Nanobody substitutions against a Rhabditina glutaredoxin domain-containing protein

Target: MGGVTSKVNVDVVQEQVKKDPVVMYTKNSCTFCNKAKDLFSDVKVAYKEVNLDSLKEAQPQDYLGIVNGLVYTTRQTSVPQIFICGRFVGGFTELEALRNAGHLFEAIAQCTGENAPQE

Starting nanobody (numbered sequentially along the chain): EVQLVESGGGLVQPGGSLRLSCAASGFTFSLYMMAWFRQAPGKEREGVSGILSYAGRTYYADSVKGRFTISSDNAKNTVYLQMNSLRPEDTAVYYCARAKNFGRVHLEPEDFAYWGKGTLVTVSS

Predicted complex (target, then binder):
Amino acid sequence: MGGVTSKVNVDVVQEQVKKDPVVMYTKNSCTFCNKAKDLFSDVKVAYKEVNLDSLKEAQPQDYLGIVNGLVYTTRQTSVPQIFICGRFVGGFTELEALRNAGHLFEAIAQCTGENAPQE
Amino acid sequence: EVQLVESGGGLVQPGGSLRLSCAASGFTFSLYMMAWFRQAPGKEREGVSGILSYAGRTYYADSVKGRFTISSDNAKNTVYLQMNSLRPEDTAVYYCARAKNFGRVHLEPEDFAYWGKGTLVTVSS
Repeated sequence: MGGVTSKVNVDVVQEQVKKDPVVMYTKNSCTFCNKAKDLFSDVKVAYKEVNLDSLKEAQPQDYLGIVNGLVYTTRQTSVPQIFICGRFVGGFTELEALRNAGHLFEAIAQCTGENAPQE
Repeated sequence: EVQLVESGGGLVQPGGSLRLSCAASGFTFSLYMMAWFRQAPGKEREGVSGILSYAGRTYYADSVKGRFTISSDNAKNTVYLQMNSLRPEDTAVYYCARAKNFGRVHLEPEDFAYWGKGTLVTVSS
């Protein structure tokens, strides 16, 4: 059952994920969110956490639009949802695969160390 | 420079199979989503299948689910499309493409920046 059309805020999500090199959407009591946090800690990568439960509590009028915008963007309802340089990487499994392939810092460098943006 | 070279197209009878290959070079292969698109005569180019090379995650258009399988060999920088149970409506020029940026994107042509020249697949009696 869909909500009202005005409650799908893709633009807000896009702006939010571009503000920091790494942005991760989480919920409370999320095992894979904790694993992702441990991975970032192990490799010393800073990230911006957007906890959806905290958002619901703090900004209830904006919550549904942001969640629907997130799901529209990623086609995923589960957390964590991880963005690097505004690009959706996936959840914990995909983050781990990116690190194990040796590409995590290359991805982050796209917006922190590049001379020109990749389009 | 980014290069994508498709091969494996040809003429096949309905119900037959073909395997397309796309040899890629000039970029960090496993960082980017790779995809197959197709364009039938008089039609717009449409997404067929995609793969996130670093994770091996795959995506399919509904019209090909269960019949087509995308895969990659990251050591050879090569993407494959195994096409089974081919139908006349699968007749098209098939293009290999790389996304503009790393990460997962939808299978829409505007999200892809680099394209091969295409390989023709004809499914006919």

All structures and binding effects described here came from computation rather than measurement.

Step 1. Binder threonine 28 to arginine in CDR1 was combined with phenylalanine 102 to tyrosine and histidine 106 to tyrosine in CDR3. Predicted binding was greatly reduced relative to the starting design, which remained the running best. Thr28 had hydrogen-bonded to target Glu106, His106 had rested against target Arg75, and Phe102 had packed against target Ile84, Cys85, Arg87, Ala107 and Gln110. A hydroxyl may have suited that largely nonpolar patch poorly, but the variant had no reliable pose to confirm this.

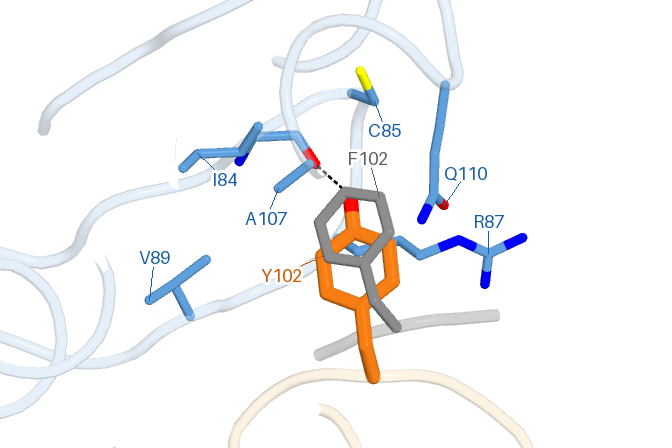
Phenylalanine 102 to tyrosine near target Ile84, Arg87 and Ala107, with the old side chain gray, the new one orange and target residues blue. In every panel, a dashed line is a polar contact in that particular model; the description keeps to bonds found in a majority of the models.

Step 2. Binder methionine 33 to phenylalanine in CDR1 came with histidine 106 to serine and glutamate 108 to tyrosine in CDR3. The variant ranked far lower and was dropped. Only His106 had made steady contact, with target Arg75, and serine would offer less surface there. The new rings could also have disturbed the loops, though the binding mode was too uncertain to tell.

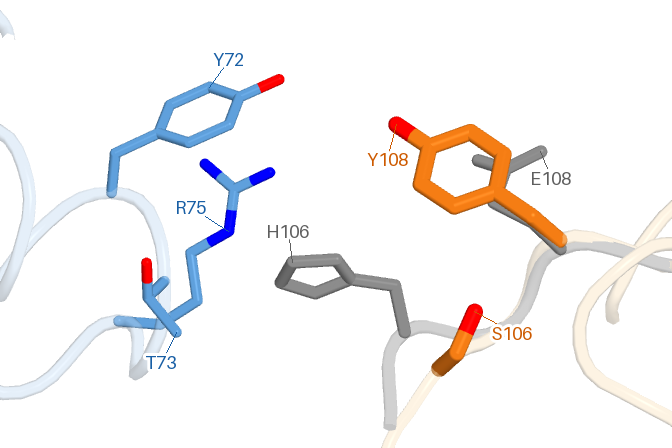
Histidine 106 to serine and glutamate 108 to tyrosine, overlaid on the earlier pose near target Tyr72, Thr73 and Arg75.

Step 3. The substitutions were binder arginine 57 to lysine in CDR2, plus glycine 103 to isoleucine and histidine 106 to glutamine in CDR3. The predicted effect was strongly negative, and none was kept. Arg57 had formed a salt bridge with target Glu94, and lysine retains the charge with a shorter reach. Gly103 had only grazed target Phe88, but a branched side chain might have restricted the loop. No dependable complex emerged to separate these possibilities.

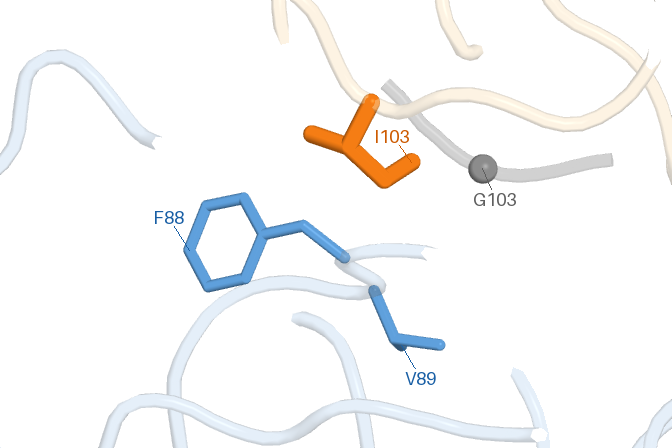
Glycine 103 to isoleucine, overlaid on the earlier pose near target Phe88 and Val89.

Step 4. Binder alanine 113 to glutamate, in CDR3, was tested alone. It underperformed in silico, so the starting design stayed. Ala113 had no steady partner on the target and the variant could not be placed with confidence, so the contacts did not explain the loss.

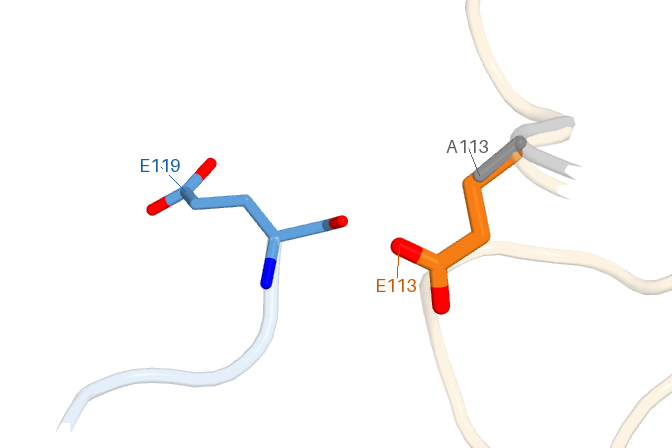
Alanine 113 to glutamate, overlaid on the earlier pose with target Glu119.

Step 5. Binder histidine 106 to glutamate, in CDR3, was also tested alone. The result was a large predicted loss, and it was set aside. An acid might seem a natural partner for target Arg75, which His106 had touched, yet no convincing pose formed. Opposite charges evidently were not enough in this version of the loop.

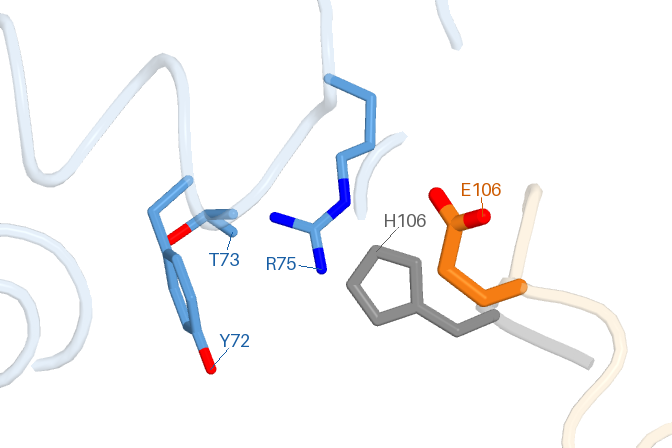
Histidine 106 to glutamate near target Tyr72, Thr73 and Arg75.

Step 6. Three adjacent binder CDR3 residues changed: phenylalanine 102 to tyrosine, glycine 103 to proline and arginine 104 to asparagine. The variant ranked far below the running best and was discarded. Arg104 had hydrogen-bonded to the backbone of target Thr74, packed on target Phe88 and paired with that residue backbone to backbone. Proline stiffens a chain and lacks an amide hydrogen, so it may have distorted this pairing, but the new arrangement was unresolved.

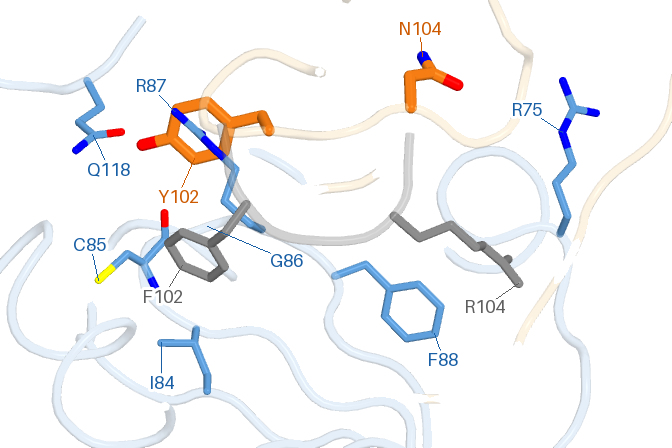
Phenylalanine 102 to tyrosine and arginine 104 to asparagine, overlaid on the earlier pose near target Ile84, Arg87 and Phe88.

Step 7. Binder tyrosine 54 to leucine in CDR2 was joined by arginine 104 to tyrosine and histidine 106 to phenylalanine in CDR3. Predicted binding was sharply reduced, leaving the running best in place. Tyr54 had hydrogen-bonded to the backbone of target Val89 and lain against target Glu94, Ala97 and Leu98 on a helix. Leucine has neither the hydroxyl nor the flat ring for that role. Without a trustworthy pose, the CDR3 substitutions remained suspects too.

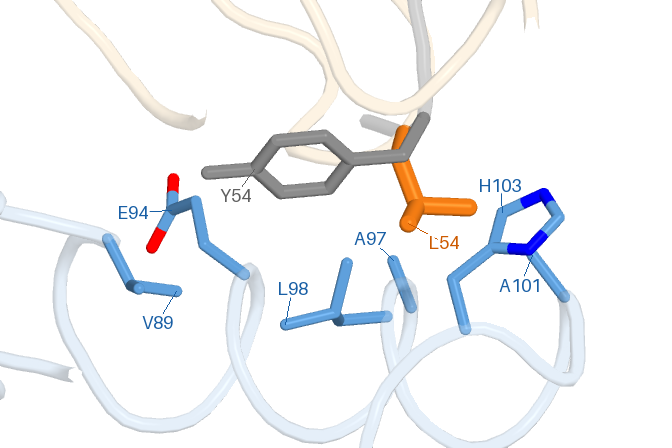
Tyrosine 54 to leucine, overlaid on the earlier pose near target Val89, Glu94, Ala97 and Leu98.

Step 8. Binder leucine 31 to isoleucine in CDR1 came with arginine 104 to phenylalanine, valine 105 to threonine and glutamate 108 to arginine in CDR3. Predicted binding was improved, and this became the running best. Phe104 gave up the arginine's bond to target Thr74, but kept the backbone pairing with target Phe88 and spread its packing to target Val89, Gly90 and Glu94. A ring plausibly suited this partly nonpolar strand surface. Ile31 touched target His103 where leucine had touched target Glu106, while Thr105 and Arg108 had no steady partners. Elsewhere, binder Ala55 reached target Glu94, and binder Phe102 left target Cys85. No one substitution could be credited.

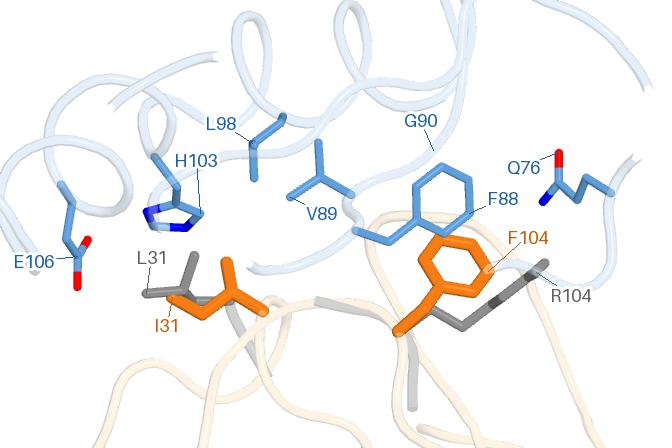
Arginine 104 to phenylalanine and leucine 31 to isoleucine near target Phe88, Val89, His103 and Glu106.

Step 9. Binder threonine 28 to arginine, serine 30 to proline and tyrosine 32 to phenylalanine in CDR1 were paired with arginine 57 to glycine in CDR2. The set underperformed badly in silico and was not kept. Thr28 had touched target His103 and hydrogen-bonded to target Glu106, whereas Ser30 and Tyr32 had only brushed the target. Glycine could not supply Arg57's salt bridge to target Glu94. Removing polar anchors from both loops may have mattered, although the complex was too uncertain to show it.

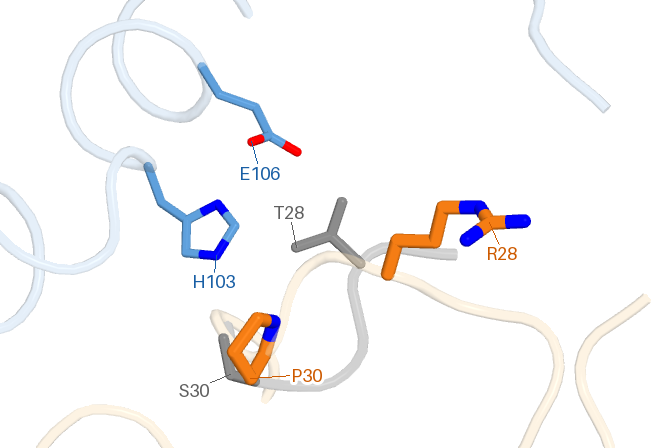
Threonine 28 to arginine and serine 30 to proline near target His103 and Glu106.

Step 10. Binder methionine 33 to alanine in CDR1 came with alanine 99 to serine and alanine 113 to glutamate in CDR3. The predicted effect was positive, and all three were carried forward. Glu113 formed a salt bridge with target Arg87, where alanine had made no steady contact, and the pose shifted. Binder Ser30, Ile31 and Tyr32 gained packing on target His103, Gln110 and Arg87, respectively. Binder Thr28 lost its His103 contact and its bond to target Glu106, and binder Tyr54 lost its bond to target Val89. Ala33 and Ser99 had no steady target contacts but may have let the loops resettle. Since Glu113 alone had ranked lower in step 4, any benefit from it probably depended on the other substitutions.

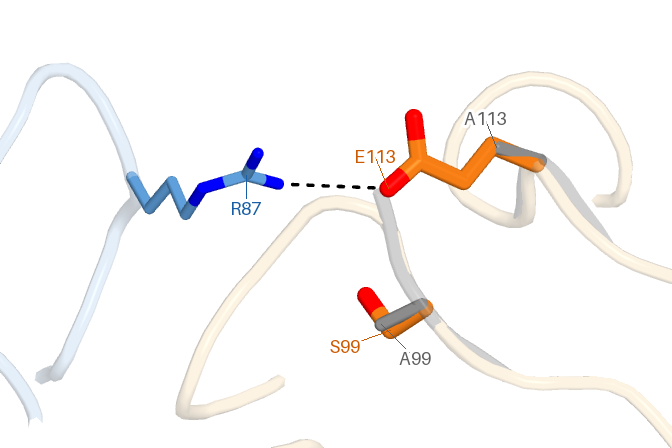
Alanine 113 to glutamate and alanine 99 to serine near target Arg87, with the old binder overlaid on the new pose.

Step 11. Binder tyrosine 32 to serine in CDR1 was combined with arginine 98 to valine, glycine 103 to leucine and threonine 105 to lysine in CDR3. A large predicted loss followed, so the step 10 design stayed. Tyr32 had packed on target Arg87 and hydrogen-bonded to target Gln110. Gly103 had by then paired with the backbone of target Phe88, and Thr105 had bonded to that of target Thr74. Removing Arg98 should have eased repulsion from target Arg87, but losing a ring and crowding the loop may have outweighed that. No credible pose was available to check.

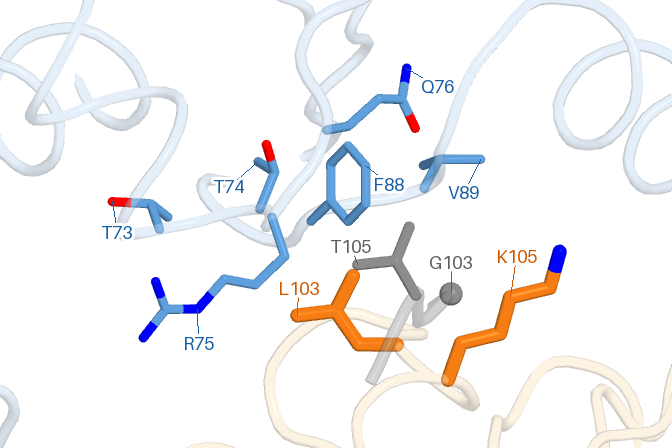
Glycine 103 to leucine and threonine 105 to lysine, overlaid on the earlier pose near target Thr74, Arg75 and Phe88.

Step 12. Binder serine 30 to threonine and tyrosine 32 to asparagine in CDR1 came with tyrosine 54 to tryptophan and arginine 57 to serine in CDR2. The variant ranked much lower and was rejected. Thr30 still touched target His103 but lost serine's hydrogen bond. Asn32 bonded to target Arg87, replacing the tyrosine's packing there and its bond to target Gln110. Trp54 added target Glu94 to the packing on Ala97 and Leu98, and binder Phe102 reached Gln110 as Ile31 left it. However, Ser57 could not hold Glu94, and the bridge from binder Glu113 to Arg87 also vanished. The added packing apparently did not make up for the lost salt bridges and hydrogen bonds.

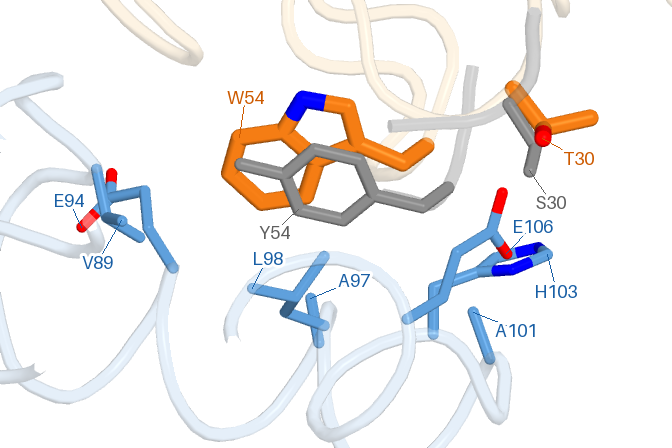
Tyrosine 54 to tryptophan and serine 30 to threonine near target Glu94, Ala97, Leu98 and His103.

Step 13. Binder arginine 57 to histidine in CDR2 was joined by lysine 100 to glutamate and phenylalanine 102 to glutamate in CDR3. The predicted effect was heavily negative, and the running best held. Phe102 had packed against target Ile84, Arg87, Val89 and Ala107, where a carboxylate would probably be costly to bury. Lys100 had bonded to Arg87 through its backbone, so did not need an acidic side chain for that contact. Mostly neutral histidine would also be a poor stand-in for Arg57 at target Glu94. The variant's placement was unreliable, leaving these as inferences.

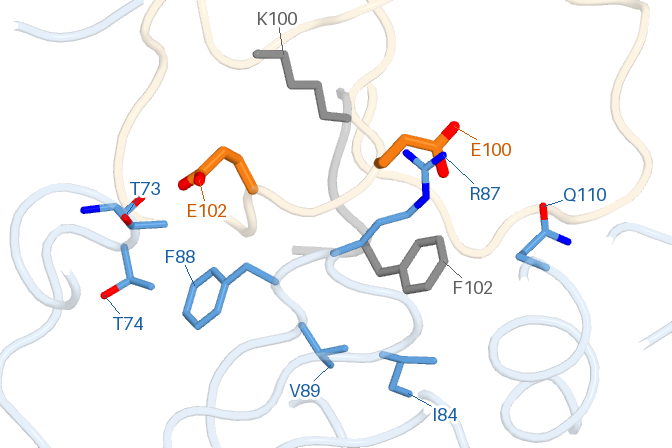
Phenylalanine 102 to glutamate and lysine 100 to glutamate, overlaid on the earlier pose near target Ile84, Arg87 and Val89.

Step 14. Binder histidine 106 to glutamate, in CDR3, was tested alone again. It outperformed the running best in silico and replaced it. Like histidine, the glutamate packed on target Arg75 without a salt bridge, so the contacts did not explain the gain. Unlike in step 5, the pose had shifted and binder residue 108 was arginine rather than glutamate, which may have made an acid more welcome.

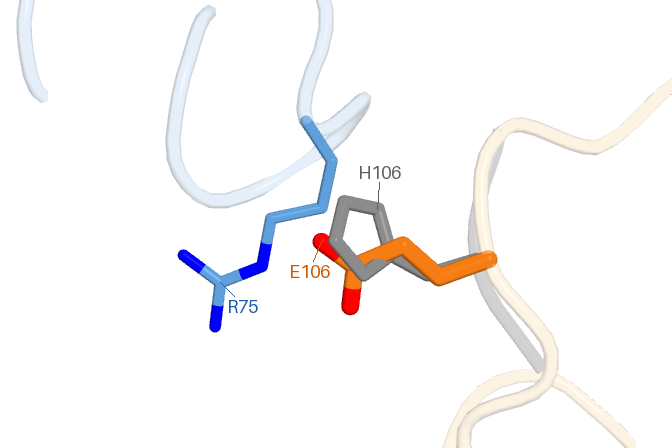
Histidine 106 to glutamate beside target Arg75.

Step 15. Binder tyrosine 32 to arginine, in CDR1, was the only substitution. Predicted binding was reduced by a wide margin, so tyrosine stayed. The variant had no well-defined pose. It probably suffered from losing the ring against target Arg87 and the hydroxyl that bonded to target Gln110, while bringing another positive charge near Arg87.

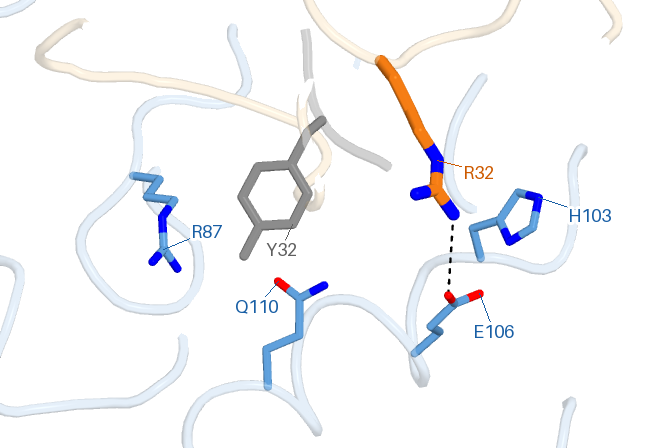
Tyrosine 32 to arginine near target Arg87, Glu106 and Gln110.

The overall best was the step 14 design, which carried the substitutions from steps 8, 10 and 14. It ranked far higher than the start and had a confidently predicted interface.

Final nanobody: EVQLVESGGGLVQPGGSLRLSCAASGFTFSIYAMAWFRQAPGKEREGVSGILSYAGRTYYADSVKGRFTISSDNAKNTVYLQMNSLRPEDTAVYYCARSKNFGFTELRPEDFEYWGKGTLVTVSS

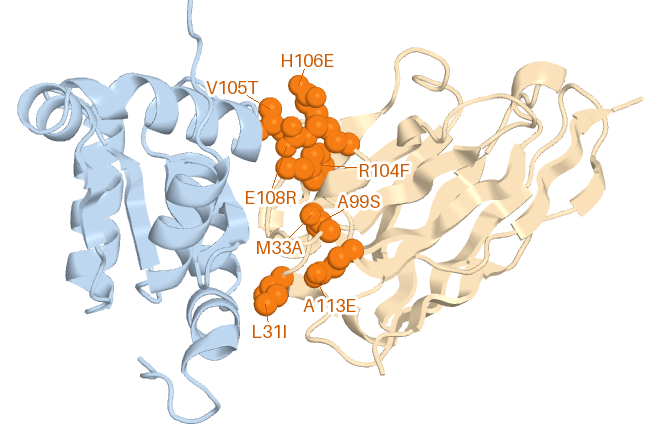
The whole final complex, with the target pale blue, the binder pale orange and side chains that differ from the start as orange spheres.

The predictions favored a CDR3 that paired with the backbone of target Phe88, with a nonpolar ring at binder 102 against target Ile84, Val89 and Ala107 and a flexible glycine at binder 103. Target Arg87 was met by the ring of binder Tyr32 and the charge of binder Glu113. Along the target helices, the favored binder residues were a small hydrogen-bonding Ser30 at His103, a nonpolar Ile31 spanning His103 to Gln110, an aromatic Tyr54 on Ala97 and Leu98, and a positive Arg57 at Glu94. Binder Thr105 and Arg108 bonded to the target backbone from Tyr72 to Thr74 and, with binder Glu106, packed on target Arg75.

The predictions disfavored arginine at binder 32, as well as combinations that replaced Phe102, enlarged Gly103 or removed Arg57, although those positions were never changed alone. Charge was an incomplete guide, since binder Arg98 and Arg108 were tolerated near target arginines, and glutamates at binder 106 and 113 were favored only alongside other substitutions.